Scientist: The target is a Streptomyces condensation domain-containing protein, possibly just one domain of it, and the binder is a 64-residue minibinder.

Target: MAELTEKQADRLAVTSEMNLRSAYFEADIEFSASGIESEVFRRTPVLDFMFCLLLAAHQVKAGEEGTISFTENDMTIQIAPVGEADPSEDQHLAITRSWDPRAGECGRSEFVQGVAHFAESGPADILARYPSFAENPTRAKLEQLRATL

Starting binder: MKKVIVRYSVEFDSLYLRKTQEFFLDGKDAEEIIEKILEALEELVRSAEDAGYAKYVSVEVIEV

This is the structural model for those sequences.
Amino acid sequence: MAELTEKQADRLAVTSEMNLRSAYFEADIEFSASGIESEVFRRTPVLDFMFCLLLAAHQVKAGEEGTISFTENDMTIQIAPVGEADPSEDQHLAITRSWDPRAGECGRSEFVQGVAHFAESGPADILARYPSFAENPTRAKLEQLRATL
Amino acid sequence: MKKVIVRYSVEFDSLYLRKTQEFFLDGKDAEEIIEKILEALEELVRSAEDAGYAKYVSVEVIEV
């Protein structure tokens, strides 16, 4: 994985959301849930993954189904509320992957909190490495999505 | 040139997420950048203990 070129780094404050989400800050992402084994998604554009996670968390918080899609392939992860809602207990989520019939599970509060905390920290090392990213409107959009979760 | 591997994870009872980021730093400011990365991540880990879940951070530096 190569660092940003000097030109890319110099223009980071004005780089479009589309470019940032498709080509910048690739990392390895590990994800697991109860009932499924851990999976590593290599060379994943981090900002795109964070947007997908945050949007999925907003959807499940609203009682809807969330989807995480990957840019370079047909893989998806569905996160769906299941079972009867119990006002005294957390709602249950089913996690299904398009490439594996085994379903995972977790709590809705657990998923929403986990995504919120992961997304708070996910850009932190990038921001420390490339401080000019703090000036890009896409960073502010990502933070607003996290903060309203 | 230094290869810096940053790992950050959150762990709940039923959910686990980890990001592994690599940076390649060459130049006189490499150590300053590494220090800033460490400071940013350590602050976030401390806040996680108040929230009642586990966060893990590691930063590994390799001369390449």

Where do they meet?

Colleague: The binder's second strand pairs with the target strand running from Asp28 to Ser34, and its side chains lie against a target helix spanning Glu110 to Arg129. All structures and outcomes here come from a prediction model, so real binding may differ. The best design so far is our reference.

Scientist: Take p.Tyr16Trp, p.Gln21Leu and p.Lys55Gln. Binder Tyr16 touches target Glu30 and Ser32, Gln21 meets Glu26 and Ile126, and Lys55 rests on His117. Is this design predicted to bind better or worse?

Colleague: Neither; it is predicted to be about the same, so the reference stays. Trp16 keeps the old contacts, Leu21 shifts to target Ala2 and Ala27, and Gln55 hydrogen-bonds to His117. These may be even trades.

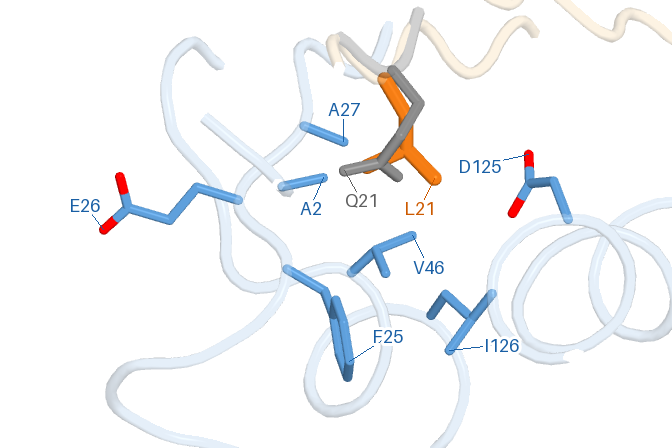
The p.Gln21Leu mutation near target Ala2, Glu26 and Ala27, with the old side chain gray, the new one orange and target residues blue. The close-ups each come from a single predicted structure, whose polar contacts are dashed; some don't hold up in repeat predictions, and the text doesn't count them.

Scientist: Do p.Val4Tyr and p.Phe12Thr improve the fit? Binder Val4 has no stable contact, while Phe12, in a loop, lies against target Glu110, Gln113 and Gly114.

Colleague: Yes, predicted binding improves, and this becomes the reference. Thr12 hydrogen-bonds to target Glu110, as does the side chain of binder Ser14. A small hydroxyl probably suits that carboxylate better than a phenyl ring, though Tyr4, still away from the target, could help indirectly.

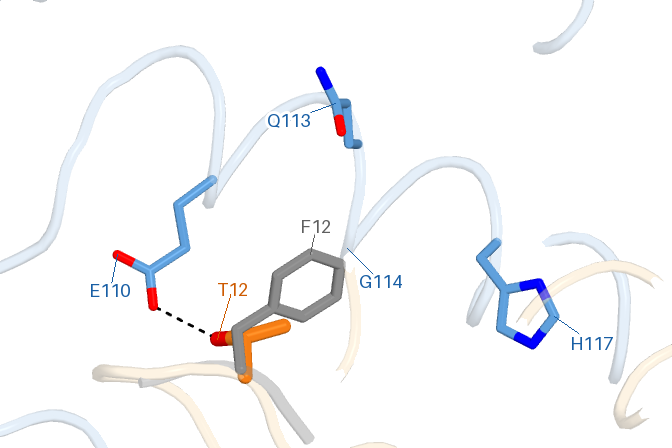
The p.Phe12Thr mutation beside target Glu110, Gln113 and Gly114.

Scientist: How would you characterise p.Arg18Lys with p.Ala40Arg? Binder Arg18 pairs its backbone with target Glu30, and Ala40, on the first helix, grazes Ala124 and Ala128.

Colleague: Predicted binding is severely impaired, and we keep neither. No reliable bound arrangement emerges. A long, charged side chain at 40 may crowd the target helix, but that is inference.

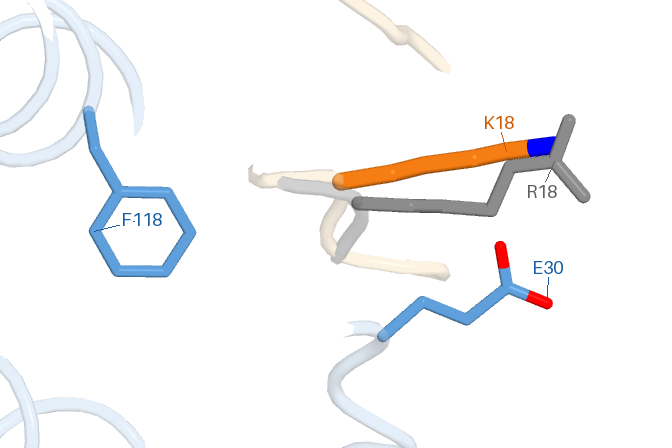
The p.Arg18Lys mutation with target Glu30 and Phe118.

Scientist: Would p.Gln21Asn, p.Glu22Tyr and p.Val57Gln be a gain or a loss? Binder Gln21 now touches target Ala27, Glu22 has no regular partner, and Val57 brushes His117.

Colleague: A large predicted loss, so the reference stands. Tyr22 reaches target Glu26, Ala27, Asp28 and Arg43, but Asn21 hardly makes contact, and binder Tyr8 loses His117. The new contacts may come at the expense of seating elsewhere.

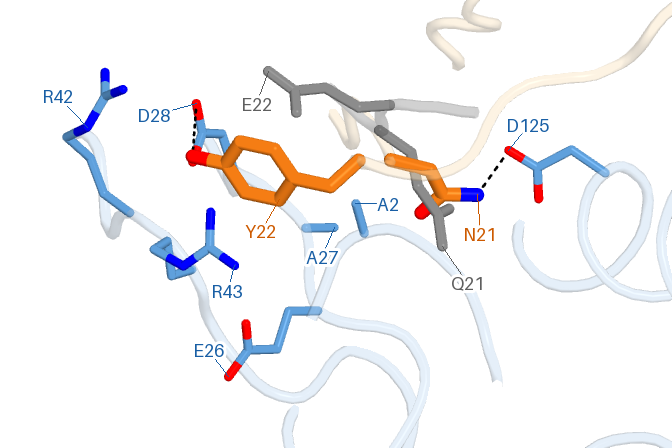
The p.Glu22Tyr and p.Gln21Asn mutations near target Glu26, Ala27, Asp28 and Arg43.

Scientist: True or false: p.Tyr16Arg with p.Phe24Leu strengthens predicted binding. Binder Tyr16 lies on target Glu30 and pairs with Ser32, while Phe24's backbone bonds to Glu3.

Colleague: False; predicted binding is essentially unchanged, and the reference remains. Arg16 keeps the backbone pairing, and Leu24 only skims target Glu3. Position 16 seems to contribute mainly through its backbone.

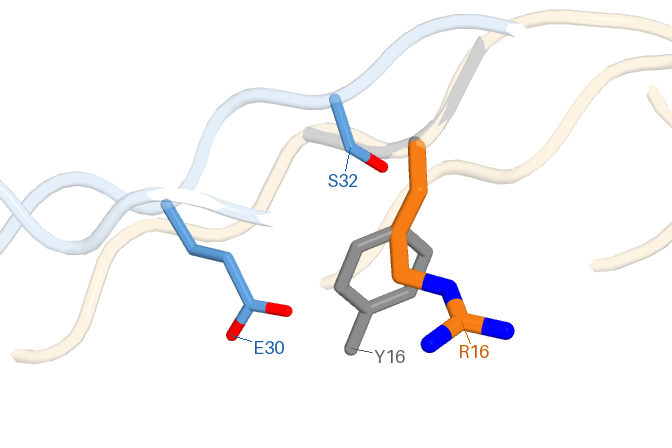
The p.Tyr16Arg mutation beside target Glu30 and Ser32.

Scientist: Evaluate p.Ala40Met with p.Leu44Glu. Binder Ala40 sits near target Ala124 and Ala128, and Leu44 rests on Glu120 and Ser121.

Colleague: Predicted affinity falls sharply, so both are dropped. The model cannot place the binder with confidence. Glu44 could repel target Glu120, and methionine may be too long at 40.

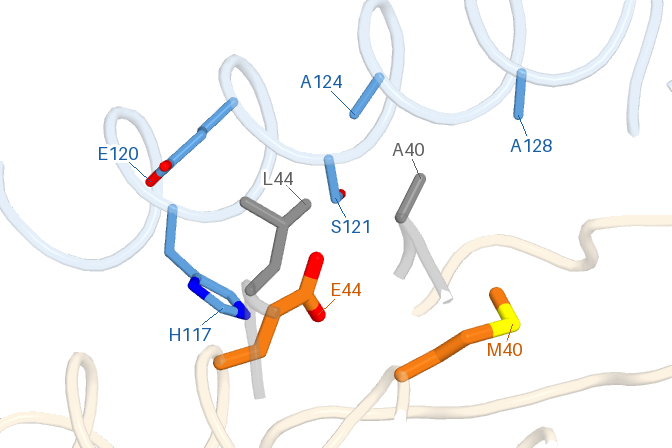
The p.Leu44Glu and p.Ala40Met mutations facing target Glu120, Ser121, Ala124 and Ala128.

Scientist: Consider p.Tyr8Arg, p.Leu15Asn and p.Tyr53Trp. Binder Tyr8 contacts target His117 and Ser121, Leu15 nestles among Ala33, Cys106, Glu110 and Phe111, and Tyr53 meets Gln113 and His117. Better or worse?

Colleague: Far worse than the reference in the prediction, and none is kept. There is no trustworthy complex to inspect. Polar asparagine in a largely nonpolar recess is one plausible cause.

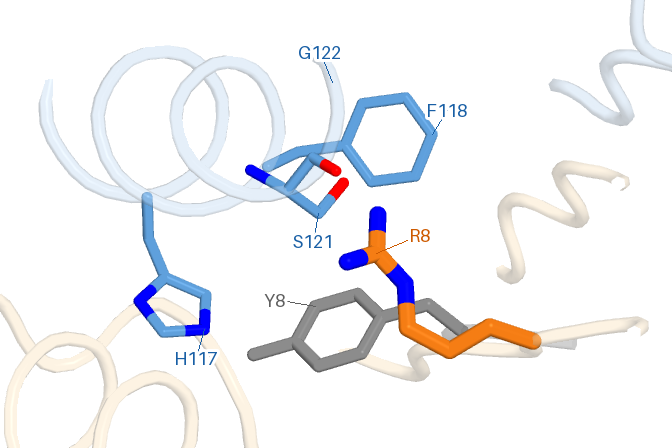
The p.Tyr8Arg mutation, overlaid on the reference's pose, near target His117, Phe118 and Ser121.

Scientist: Do p.Ser14Asn and p.Lys19Gln improve complementarity? Binder Ser14 bonds to target Ser34 and Glu110. Lys19 runs past Ile29, Val46, Met50 and Phe118 and forms a salt bridge with Asp125.

Colleague: No, predicted binding worsens, and the reference holds. Asn14 keeps its partners, but Gln19 retains only target Phe118 and a hydrogen bond to Ser121. Withdrawing from that hydrophobic pocket is the likelier cost.

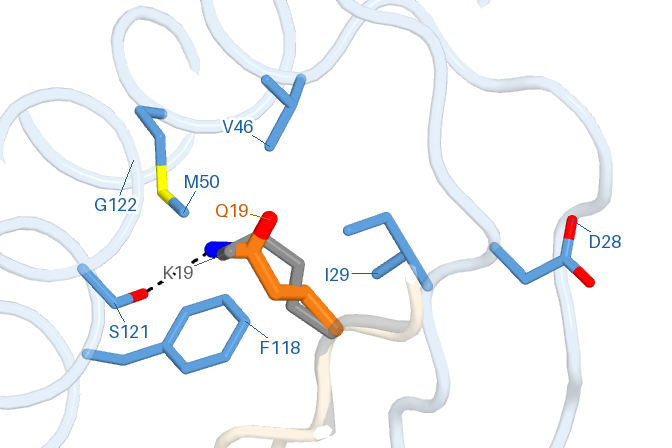
The p.Lys19Gln mutation among target Ile29, Val46, Met50, Phe118 and Ser121.

Scientist: Characterise p.Arg18Tyr, p.Phe23His and p.Tyr53Phe. Binder Arg18 pairs with target Glu30, Phe23 lies against Asp125 and Arg129, and Tyr53 hydrogen-bonds to His117.

Colleague: Impaired binding is predicted, so none carries forward. Tyr18 leans on target Glu30, and His23 hydrogen-bonds to Asp125 and Arg129. However, binder residues 8 and 53 both lose their bonds to the His117 side chain, which may outweigh those additions.

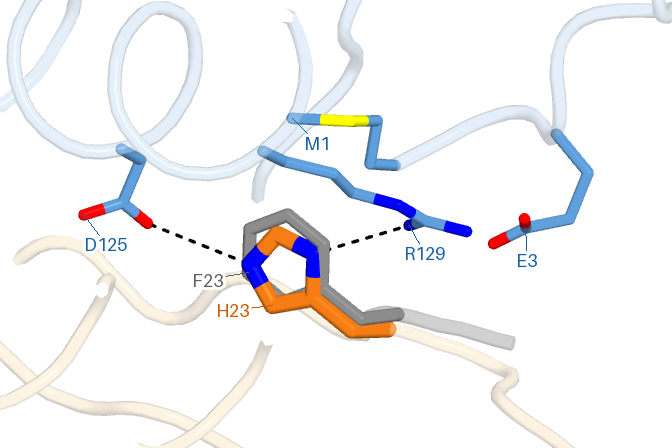
The p.Phe23His mutation beside target Asp125 and Arg129.

Scientist: Gain or loss for p.Val6Thr, p.Lys19Leu and p.Leu44Ile? Binder Val6 has no lasting contact now, Lys19 spans the pocket and reaches target Asp125, and Leu44 touches Glu120 and Ser121.

Colleague: A predicted gain, giving a new reference. Leu19 keeps target Ile29, Val46, Met50 and Phe118, presumably without the cost of burying a charge. The salt bridge goes, but binder Thr6 and Gln21 hydrogen-bond to Asp125 instead, and Ile44 adds contact with His117. No single mutation can take the credit.

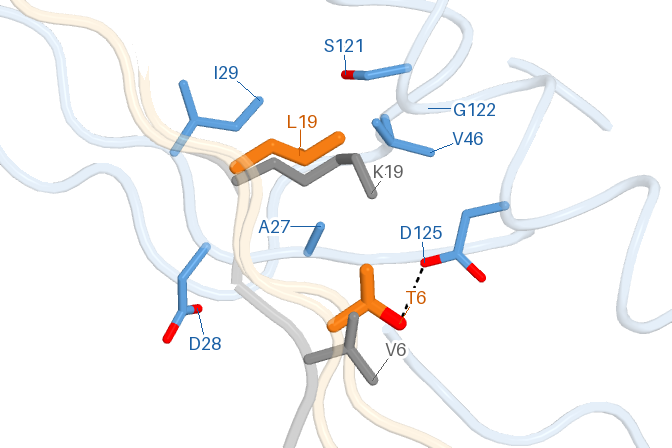
The p.Lys19Leu and p.Val6Thr mutations near target Ile29, Val46 and Asp125.

Scientist: True or false: p.Leu17Val, p.Phe23Ile and p.Ile44Val strengthen predicted binding. Binder Leu17 touches target Phe31 and Phe118, Phe23 touches Arg129, and Ile44 covers His117, Glu120 and Ser121.

Colleague: False; predicted binding gets much weaker, and all are discarded. Ile23 keeps target Arg129, but Val17 loses Phe31, Val44 loses His117, and Thr6 leaves Asp125. The smaller side chains probably underfill the interface.

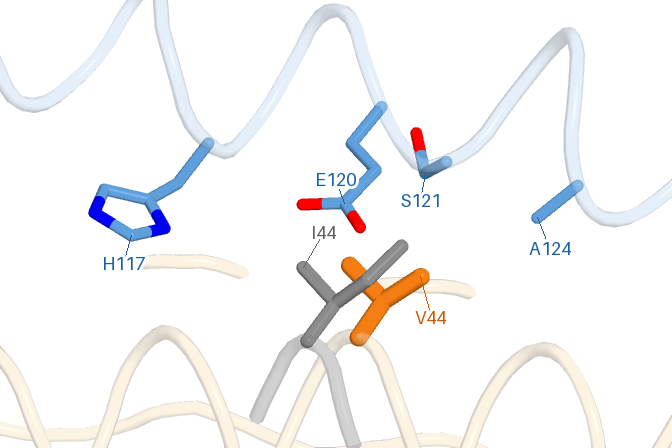
The p.Ile44Val mutation facing target His117, Glu120 and Ser121.

Scientist: Evaluate p.Tyr8Val, p.Glu22Leu and p.Phe23Leu. Binder Tyr8 rests on target Phe118 and Ser121, Glu22 grazes Met1, and Phe23 lies along Arg129.

Colleague: Predicted affinity decreases, so the reference is retained. Leu22 has no consistent partner and Leu23 keeps target Arg129. Val8 falls short of Phe118, and Thr6 loses Asp125. Binder Val10 moves onto Phe118, but perhaps cannot replace a ring.

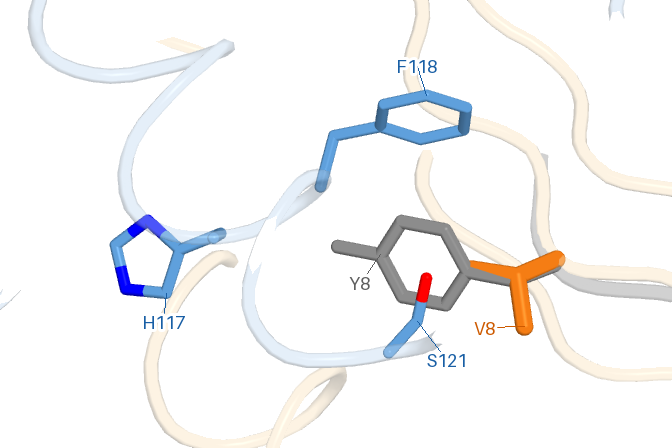
The p.Tyr8Val mutation near target His117, Phe118 and Ser121.

Scientist: Is the design with p.Ile44His and p.Ser47Gln expected to bind better or worse? Binder Ile44 sits against target His117, Glu120 and Ser121, and Ser47 hydrogen-bonds to His117.

Colleague: Much worse than the reference, by the prediction, so both go. His44 hydrogen-bonds to target Glu120 but gives up His117 and Ser121, while Gln47 loses serine's bond. Close helix packing here seems to favor compact side chains.

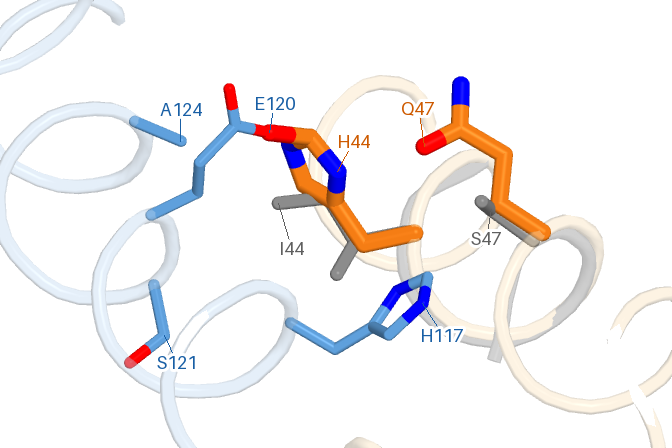
The p.Ile44His and p.Ser47Gln mutations opposite target His117, Glu120 and Ser121.

Scientist: Do p.Leu17Ile and p.Arg18Lys improve the fit? Binder Leu17 contacts target Phe31 and Phe118, and Arg18 pairs with Glu30.

Colleague: No, binding is predicted to worsen, and neither stays. Ile17 keeps both target rings, and Lys18 adds a salt bridge to Glu30, so the contacts don't explain it. Since Lys18 permits a complex here, Arg40 looks the likelier cause of the earlier collapse.

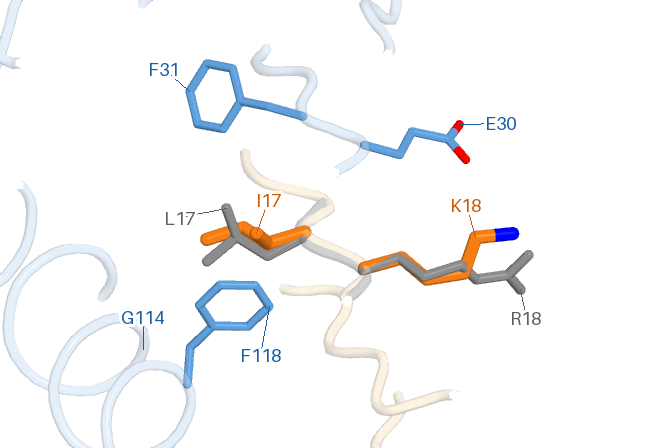
The p.Arg18Lys and p.Leu17Ile mutations beside target Glu30, Phe31 and Phe118.

Scientist: Characterise p.Tyr8Arg, p.Leu17Ala and p.Phe24Ile. Binder Tyr8 and Leu17 share target Phe118, Leu17 also touches Phe31, and Phe24 rests on Glu3.

Colleague: Badly impaired binding is expected, leaving the reference in place. Arg8 forms a salt bridge with target Asp125 but abandons Phe118, Ala17 loses Phe31, and Ile24 scarcely reaches Glu3. A charge pair apparently cannot repay the lost nonpolar packing.

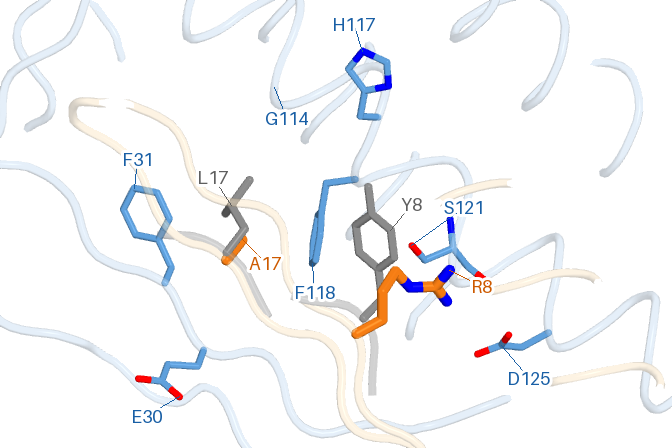
The p.Tyr8Arg and p.Leu17Ala mutations near target Phe31, Phe118 and Asp125.

Scientist: Gain or loss for p.Leu19Ala, p.Gln21Ala and p.Ala40Ile? Binder Leu19 fills the pocket, Gln21 hydrogen-bonds to target Asp125, and Ala40 brushes Ala124.

Colleague: A predicted loss, so none is adopted. Ile40 settles against target Ala124 and Ala128, but Ala19 keeps only Phe118, Ala21 loses the bond, and binder Leu15 slips from much of its recess. Emptying the pocket probably contributes.

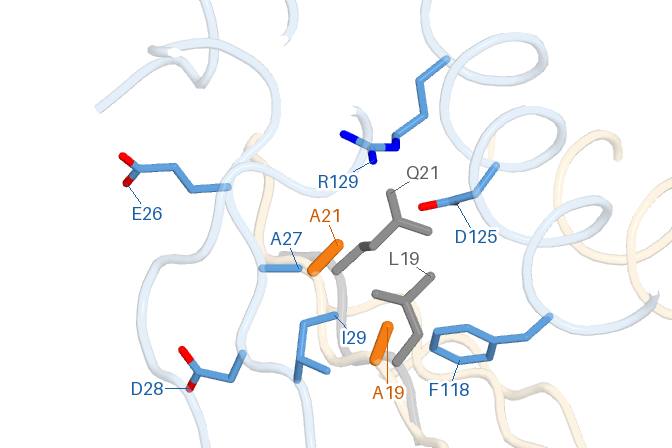
The p.Leu19Ala and p.Gln21Ala mutations near target Ile29, Phe118 and Asp125.

Scientist: Which design is best overall?

Colleague: The one carrying p.Val4Tyr, p.Val6Thr, p.Phe12Thr, p.Lys19Leu and p.Leu44Ile. It is predicted to bind far better than the start, with a confidently modelled interface.

Final binder: MKKYITRYSVETDSLYLRLTQEFFLDGKDAEEIIEKILEALEEIVRSAEDAGYAKYVSVEVIEV

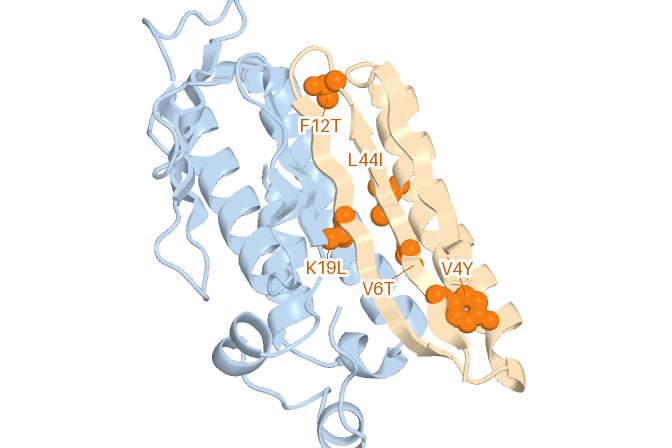
The final complex, with the target pale blue, the binder pale orange and side chains that differ from the start as orange spheres.

Scientist: What does this target want from a binder?

Colleague: The predictions favor backbone pairing from binder residues 14, 16, 18 and 20 to the target's strand, backed by hydrophobic packing. That means leucines at 15, 17 and 19, against target Phe111, Phe31 and the Ile29 pocket respectively, with Tyr8 on Phe118 and Ile44 on the helix. Around these, they favor neutral hydrogen-bonding side chains: binder Thr12 and Ser14 for target Glu110, Thr6 and Gln21 for Asp125, and Ser47 and Tyr53 for His117. Binder position 16 appears tolerant.

Mutations always came in groups, so individual assignments are tentative. Still, the predictions argue against shrinking binder residues 8, 17, 19 or 44, placing long side chains at 40 or polar ones at 15 or 44, and trading nonpolar packing for an extra hydrogen bond or salt bridge.